Interviewer: The binder covers a helix of bacterial acylphosphatase with exposed aromatic and aliphatic side chains, along with a glycine-rich loop and a nearby lysine-bearing loop.

The target is: MKQYHIIVSGIVQGVGFRYFTLLTAKDYDIHGWVRNLVNGDVEIVAQGTEEALDHFLGKIRIGPKYSRINHVEVNTQVATEYKNFTIK

The starting 90-residue minibinder is: SSSQQLQSNAERLRNDIKQALREMEQRDELSEADRRRYRQMFRRFSPIFQRIFQEARQQSRQQGNQGGGDLDDLVEQLFSLFDRFLDLIG

Structure prediction before any mutation:
Amino acid sequence: MKQYHIIVSGIVQGVGFRYFTLLTAKDYDIHGWVRNLVNGDVEIVAQGTEEALDHFLGKIRIGPKYSRINHVEVNTQVATEYKNFTIK
Amino acid sequence: SSSQQLQSNAERLRNDIKQALREMEQRDELSEADRRRYRQMFRRFSPIFQRIFQEARQQSRQQGNQGGGDLDDLVEQLFSLFDRFLDLIG
Repeated sequence: MKQYHIIVSGIVQGVGFRYFTLLTAKDYDIHGWVRNLVNGDVEIVAQGTEEALDHFLGKIRIGPKYSRINHVEVNTQVATEYKNFTIK
Repeated sequence: SSSQQLQSNAERLRNDIKQALREMEQRDELSEADRRRYRQMFRRFSPIFQRIFQEARQQSRQQGNQGGGDLDDLVEQLFSLFDRFLDLIG
């Protein structure tokens, strides 16, 4: 069980990114949350198995059709308990 | 066919969300009662889209399809509409 803190930069707000992330997280049994940041980035905390997180990150790096992803920063965190995946 | 039904369901959902967005955008300010009503609509829309998305992915994997065409476009439109809906309801 691992936990990542993820910052996605680019054209990532107003393009369905948060909902794309929610559905992708449910597909791979990822727990945590996603939110828009004031600076235009999207912030994600994702918890799951290493294999599930690799699949999840693969989808996040693609994003929904109208997004343009310039950078994805990933940092490992100490895992905390999450029961679901939510949009903040 | 099941593919035609899936596309029809996606088109219907898109139209419902677009109608709700039009209503919200015609108002300068939403009351708390309005926000509660639209949040309830979102909670009804979300599981429907989740099923559409899951089924669309399943069909794409079975066919090895690179060009899902109208359904892929509808799914991408639904992602964008939901994000805008969330922004408006707070």

How do they meet?

Designer: The binder's second and third helices set phenylalanines against target Tyr19, Phe20 and Leu23, bordered by salt bridges to target Arg18, Asp27 and Lys65. All structures and outcomes here are computed by modelling and comparing interfaces, not measured.

Interviewer: What happens on changing the binder's phenylalanine 42 to arginine and serine 46 to lysine?

Designer: Both originals touch target Tyr19, the serine with hydrogen bonds. The mutant is a predicted loss, with no reliable placement on the target. Two positive charges may suit that ring poorly.

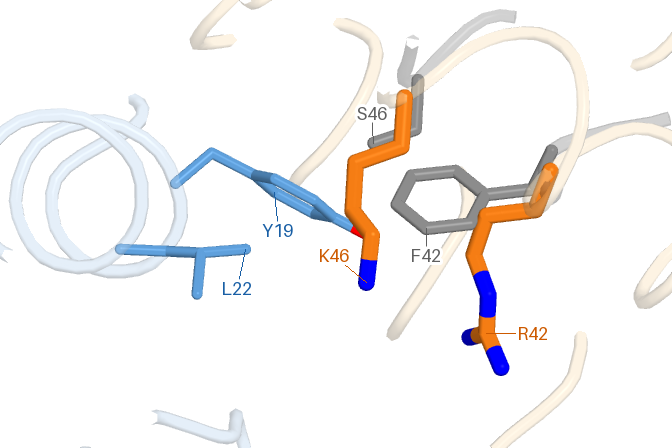
Serine 46 to lysine and phenylalanine 42 to arginine near target Tyr19, with old side chains gray, new ones orange and target residues blue. The close-ups each come from a single predicted structure, whose polar contacts are dashed; the text goes by what most predictions agree on, which may be fewer bonds.

Interviewer: And phenylalanine 82 to valine with aspartate 83 to glutamine?

Designer: Phe82 rests on target Tyr19, while Asp83 hydrogen-bonds to the target's Gly14 to Gly16 backbone and pairs with its Arg18. This is expected to hurt badly. The binding geometry becomes uncertain, perhaps because that loop needs a carboxylate, though the lost ring could matter too.

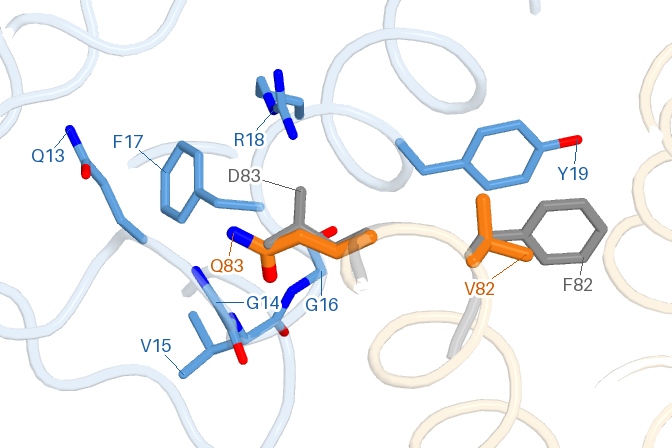
Aspartate 83 to glutamine and phenylalanine 82 to valine, overlaid on the earlier pose beside target Gln13 through Tyr19.

Interviewer: What about serine 46 to glutamine and serine 80 to isoleucine?

Designer: Ser46 hydrogen-bonds to target Tyr19, and Ser80 only grazes the glycine-rich loop. The pair brings a large predicted gain and becomes the working design. Gln46 keeps a hydrogen bond to Tyr19, while Ile80 reaches target Val15 and Tyr66, plausibly filling an underused hydrophobic spot. Either replacement could be responsible.

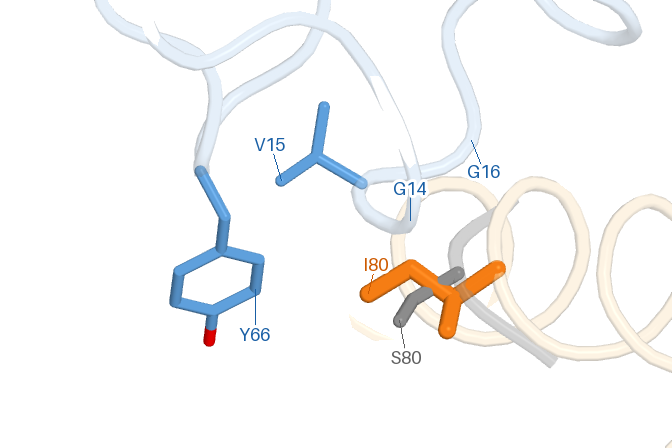
Serine 80 to isoleucine beside target Val15 and Tyr66.

Interviewer: Suppose we change phenylalanine 49 to leucine and phenylalanine 53 to tryptophan.

Designer: Phe49 covers target Tyr19 and Leu23, and Phe53 meets target Leu23 and Asp27. The mutant is expected to be a weaker binder. Trp53 keeps both partners, but Leu49 retains only Tyr19, suggesting that leucine covers this patch less well.

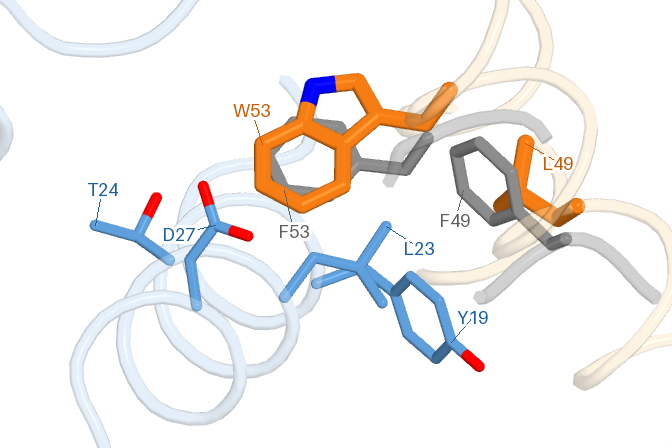
Phenylalanine 53 to tryptophan and phenylalanine 49 to leucine near target Tyr19, Leu23 and Asp27.

Interviewer: And phenylalanine 49 to leucine with phenylalanine 79 to glycine?

Designer: Phe79 shares target Tyr19 and Leu23 with Phe49 and also reaches target Gly16 and Phe20. The predicted loss is large, and no dependable complex emerges. Glycine probably leaves a central cavity and loosens the helix.

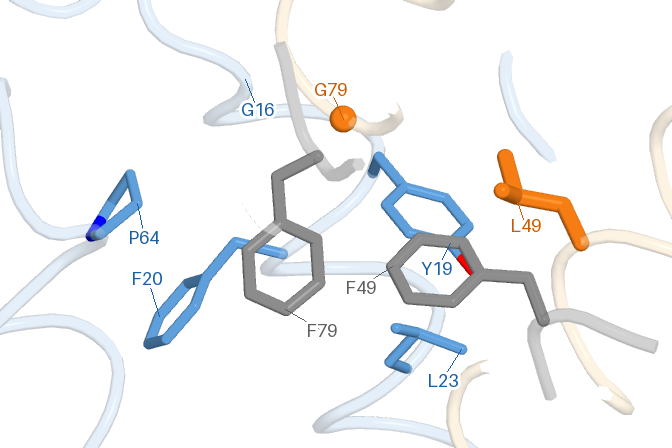
Phenylalanine 79 to glycine and phenylalanine 49 to leucine near target Tyr19, Phe20 and Leu23.

Interviewer: How about phenylalanine 49 to tyrosine and phenylalanine 53 to tyrosine?

Designer: Both rings lie against target Leu23. Adding the hydroxyls is expected to hurt greatly. Most packing survives, but Tyr53 misses target Asp27, and binder Arg57 and Asp83 each lose a hydrogen bond. Burying hydroxyls may be costly, though the contacts hardly explain so large an effect.

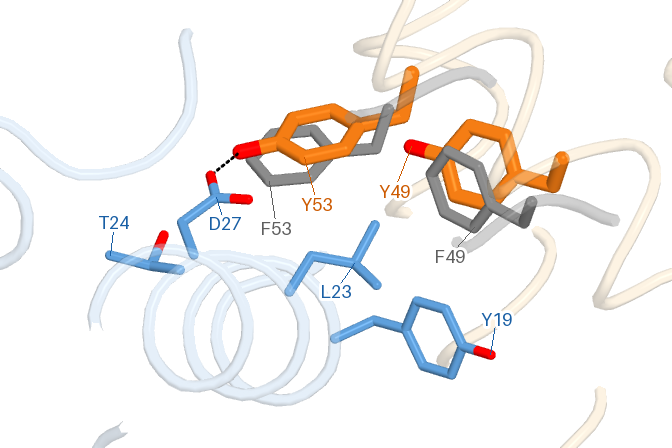
Phenylalanines 49 and 53 to tyrosine near target Tyr19, Leu23 and Asp27.

Interviewer: Take glutamine 50 to valine, phenylalanine 53 to tryptophan and phenylalanine 79 to leucine.

Designer: Gln50 touches target Leu23 and Lys26, and both rings also meet Leu23. Predicted binding is about unchanged, so the working design stays. Trp53 adds target Phe20 and a hydrogen bond to target Asp27, while Val50 loses Lys26 and Leu79 keeps only target Tyr19 and Phe20. These shifts may cancel.

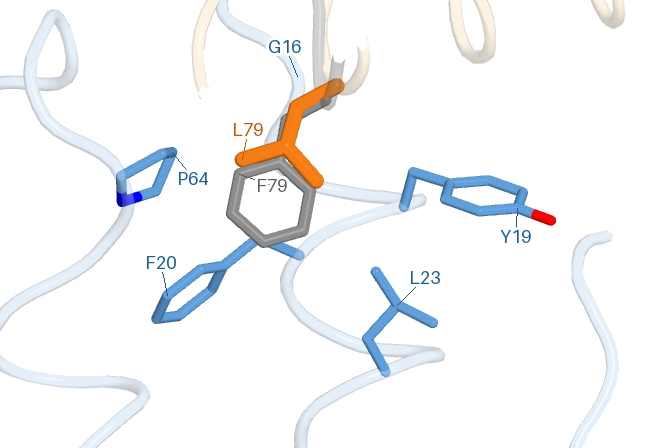
Phenylalanine 79 to leucine among target Tyr19, Phe20 and Leu23.

Interviewer: What of phenylalanine 49 to leucine, phenylalanine 53 to tryptophan and leucine 71 to isoleucine?

Designer: The rings span target Tyr19, Leu23 and Asp27, while Leu71 has no lasting target contact. This is a predicted loss. The new residues keep the same partners, so the cause is unclear, although every mutant with Leu49 so far fares worse.

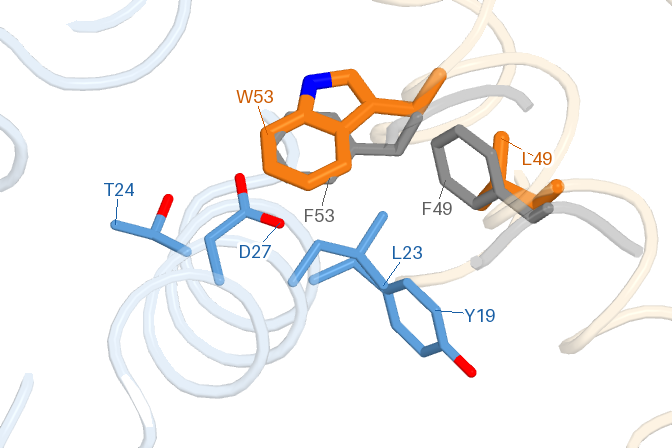
Phenylalanine 53 to tryptophan and phenylalanine 49 to leucine beside target Tyr19, Leu23 and Asp27.

Interviewer: And phenylalanine 53 to tryptophan, glutamine 77 to glutamate and phenylalanine 79 to leucine?

Designer: Both rings contact target Leu23, and Gln77 sits outside the interface. This mutant is expected to be a stronger binder and becomes the working design. Trp53 again reaches target Phe20 and hydrogen-bonds to target Asp27. It does neither alongside Phe79, so the smaller leucine may make room for it. Glu77 finds no steady partner, and the edge over the similar Val50 mutant could come from its charge or from keeping Gln50.

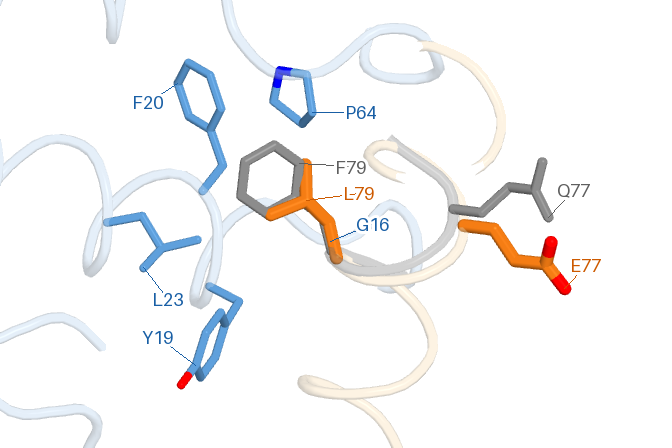
Phenylalanine 79 to leucine and glutamine 77 to glutamate, with target Tyr19, Phe20 and Leu23.

Interviewer: What comes of glutamate 76 to tyrosine and phenylalanine 82 to methionine?

Designer: Glu76 leans on target Lys65 and hydrogen-bonds to its backbone, and Phe82 touches target Tyr19. The prediction is essentially level, and neither replacement is kept. Tyr76 trades the hydrogen bond for packing along target Pro64 to Tyr66, perhaps an even exchange, while Met82 still meets Tyr19.

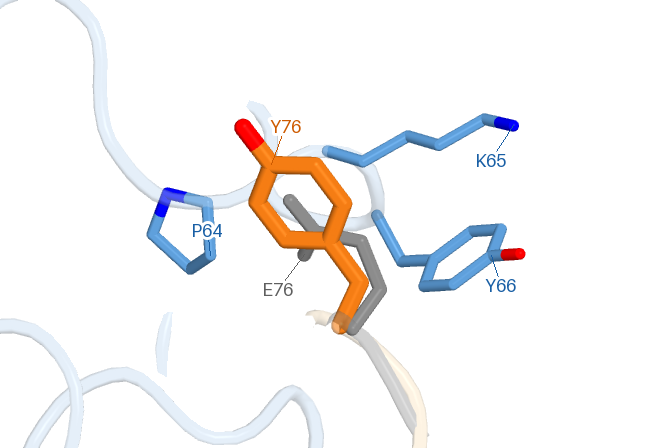
Glutamate 76 to tyrosine beside target Pro64, Lys65 and Tyr66.

Interviewer: Consider glutamine 46 to glutamate and leucine 79 to alanine.

Designer: Gln46 hydrogen-bonds to target Tyr19, and Leu79 nestles against target Tyr19 and Phe20. A large predicted loss follows. Glu46 keeps its bond, but Ala79 scarcely reaches the target and binder Trp53 loses its bond to target Asp27. Alanine is probably too small, though the added charge may contribute.

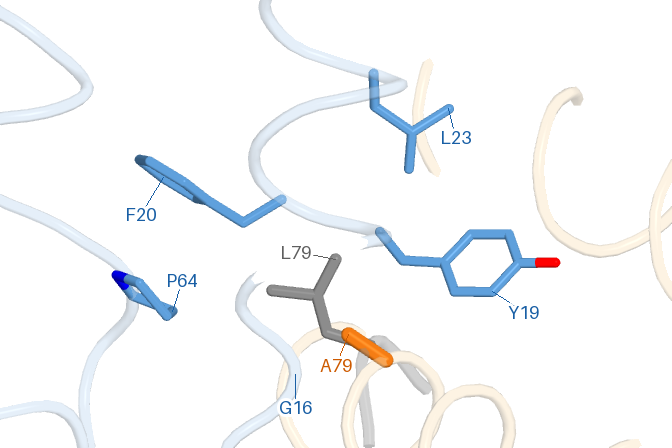
Leucine 79 to alanine near target Gly16, Tyr19 and Phe20.

Interviewer: And glutamate 76 to arginine with leucine 79 to proline?

Designer: Glu76 engages target Lys65, and Leu79 the target's Tyr19 and Phe20. The mutant is expected to be a much weaker binder. Arg76 puts like charge beside Lys65, whose salt bridge to binder Asp73 disappears. Pro79 makes little contact and probably distorts the helix.

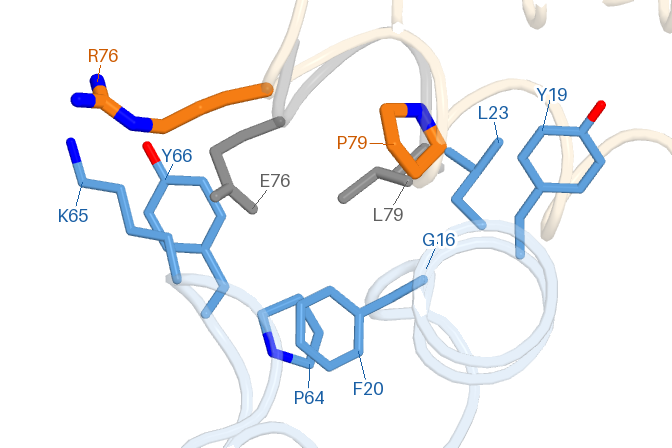
Leucine 79 to proline and glutamate 76 to arginine near target Tyr19, Phe20 and Lys65.

Interviewer: What about serine 8 to arginine and leucine 86 to asparagine?

Designer: Ser8, in the first helix, has no steady target partner, while Leu86 touches target Tyr19 and Ile87. The pair is expected to help, and both join the working design. Arg8 stays off the interface, Asn86 only brushes Ile87, and binder Asp83 gains packing against Tyr19. These contacts do not clearly explain the gain.

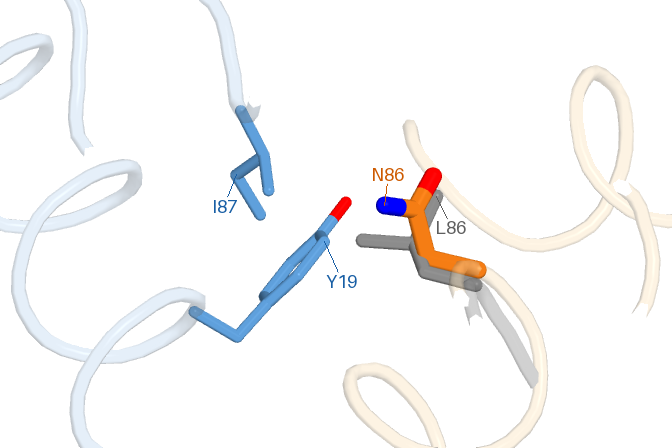
Leucine 86 to asparagine beside target Tyr19 and Ile87.

Interviewer: How do glutamate 76 to valine and leucine 79 to glutamine fare?

Designer: Glu76 bonds to the backbone of target Lys65, and Leu79 now contacts target Gly16, Tyr19 and Phe20. The replacements are expected to hurt. Val76 touches target Lys65 and Tyr66 without the hydrogen bond, and Gln79 loses Tyr19. A polar amide likely fits this greasy centre poorly.

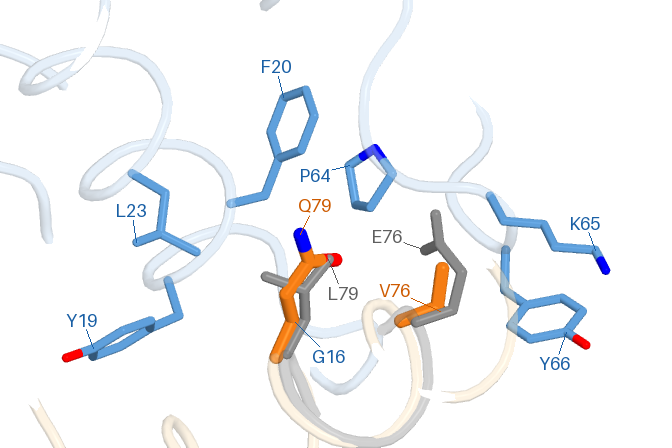
Leucine 79 to glutamine and glutamate 76 to valine near target Tyr19, Phe20, Lys65 and Tyr66.

Interviewer: And glutamate 76 to tyrosine with phenylalanine 82 to methionine, on this working design?

Designer: The originals still meet target Lys65 and Tyr19, respectively. Again no real change is predicted, and neither is carried forward. Tyr76 lies along target Pro64 and Lys65, and Met82 keeps Tyr19, so both seem adequate substitutes.

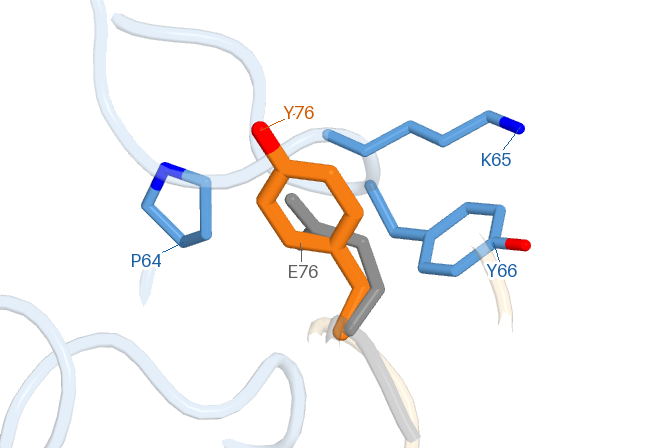
Glutamate 76 to tyrosine near target Pro64, Lys65 and Tyr66.

Interviewer: Take phenylalanine 42 to glutamate, glutamine 50 to valine and alanine 56 to glutamine.

Designer: Phe42 skims target Tyr19, Gln50 meets target Leu23 and Lys26, and Ala56 has no regular target contact. The result is a large predicted loss, with no trustworthy pose. Such modest contacts leave it unexplained, though the binder's own fold might suffer.

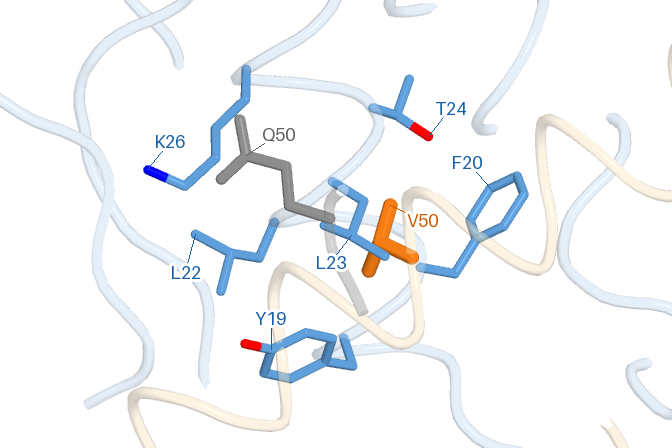
Glutamine 50 to valine, overlaid on the earlier pose near target Leu23 and Lys26.

Interviewer: What of glutamine 46 to isoleucine and glutamate 76 to leucine?

Designer: The originals hydrogen-bond to target Tyr19 and Lys65, respectively. This is expected to hurt considerably. Ile46 hardly reaches Tyr19, and Leu76 offers only packing against target Lys65 and Tyr66. Since the Tyr76 mutants tolerate losing the Lys65 bond, position 46 is the likelier cause, though it is not isolated.

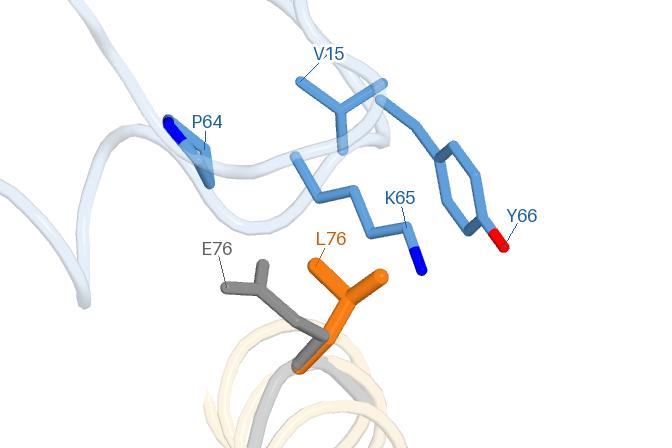
Glutamate 76 to leucine beside target Lys65 and Tyr66.

Interviewer: And glutamine 46 to methionine, tryptophan 53 to proline and phenylalanine 82 to methionine?

Designer: Gln46 and Phe82 contact target Tyr19, while Trp53 spans target Phe20, Leu23 and Asp27. The mutant is expected to be a far weaker binder. Met82 keeps Tyr19, but Met46 and Pro53 disengage, and the binder shifts, bringing its first helix onto Leu23 and Asp27. Proline plausibly disrupts the second helix while removing a large ring.

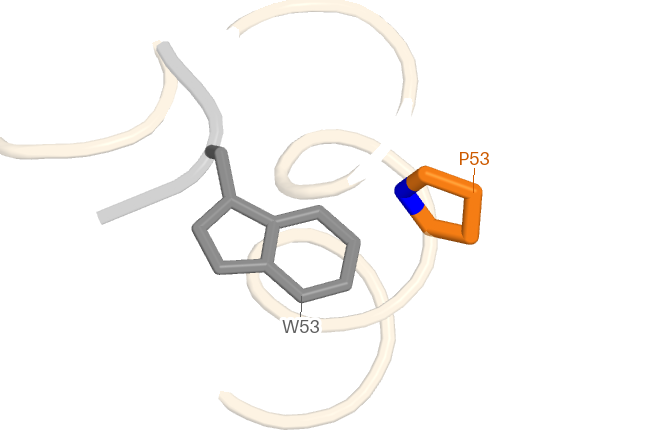
Tryptophan 53 to proline, with the old binder overlaid on the new pose.

Interviewer: Which design comes out best overall?

Designer: The one carrying Arg8, Gln46, Trp53, Glu77, Leu79, Ile80 and Asn86. It is a large predicted gain over the start, with a confidently modelled interface.

Its sequence is: SSSQQLQRNAERLRNDIKQALREMEQRDELSEADRRRYRQMFRRFQPIFQRIWQEARQQSRQQGNQGGGDLDDLVEELLILFDRFNDLIG

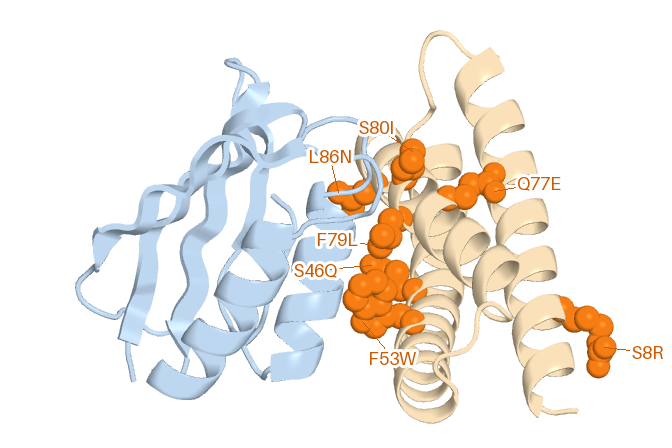
The final complex, with the target pale blue, the binder pale orange and side chains that differ from the start as orange spheres.

Interviewer: So what does this target want from a binder?

Designer: The predictions favor a hydrophobic centre over target Tyr19, Phe20 and Leu23, built from binder Phe49, Trp53 paired with Leu79, and phenylalanine or methionine at 82, with Ile80 extending it to target Val15. Around that centre they favor matched polar groups: Gln46 for target Tyr19, Arg57 and the Trp53 ring nitrogen for target Asp27, Asp83 and Asp87 for target Arg18, and Asp73 for target Lys65, with glutamate or tyrosine at 76.

They disfavor mutants with tiny or polar residues at binder position 79, leucine at 49, paired tyrosines at 49 and 53, charge at 42, arginine at 76, or proline in the contact helices, and those that give up the hydrogen bond at 46 or the carboxylate at 83. Because the replacements come in groups, each single-position preference remains an inference.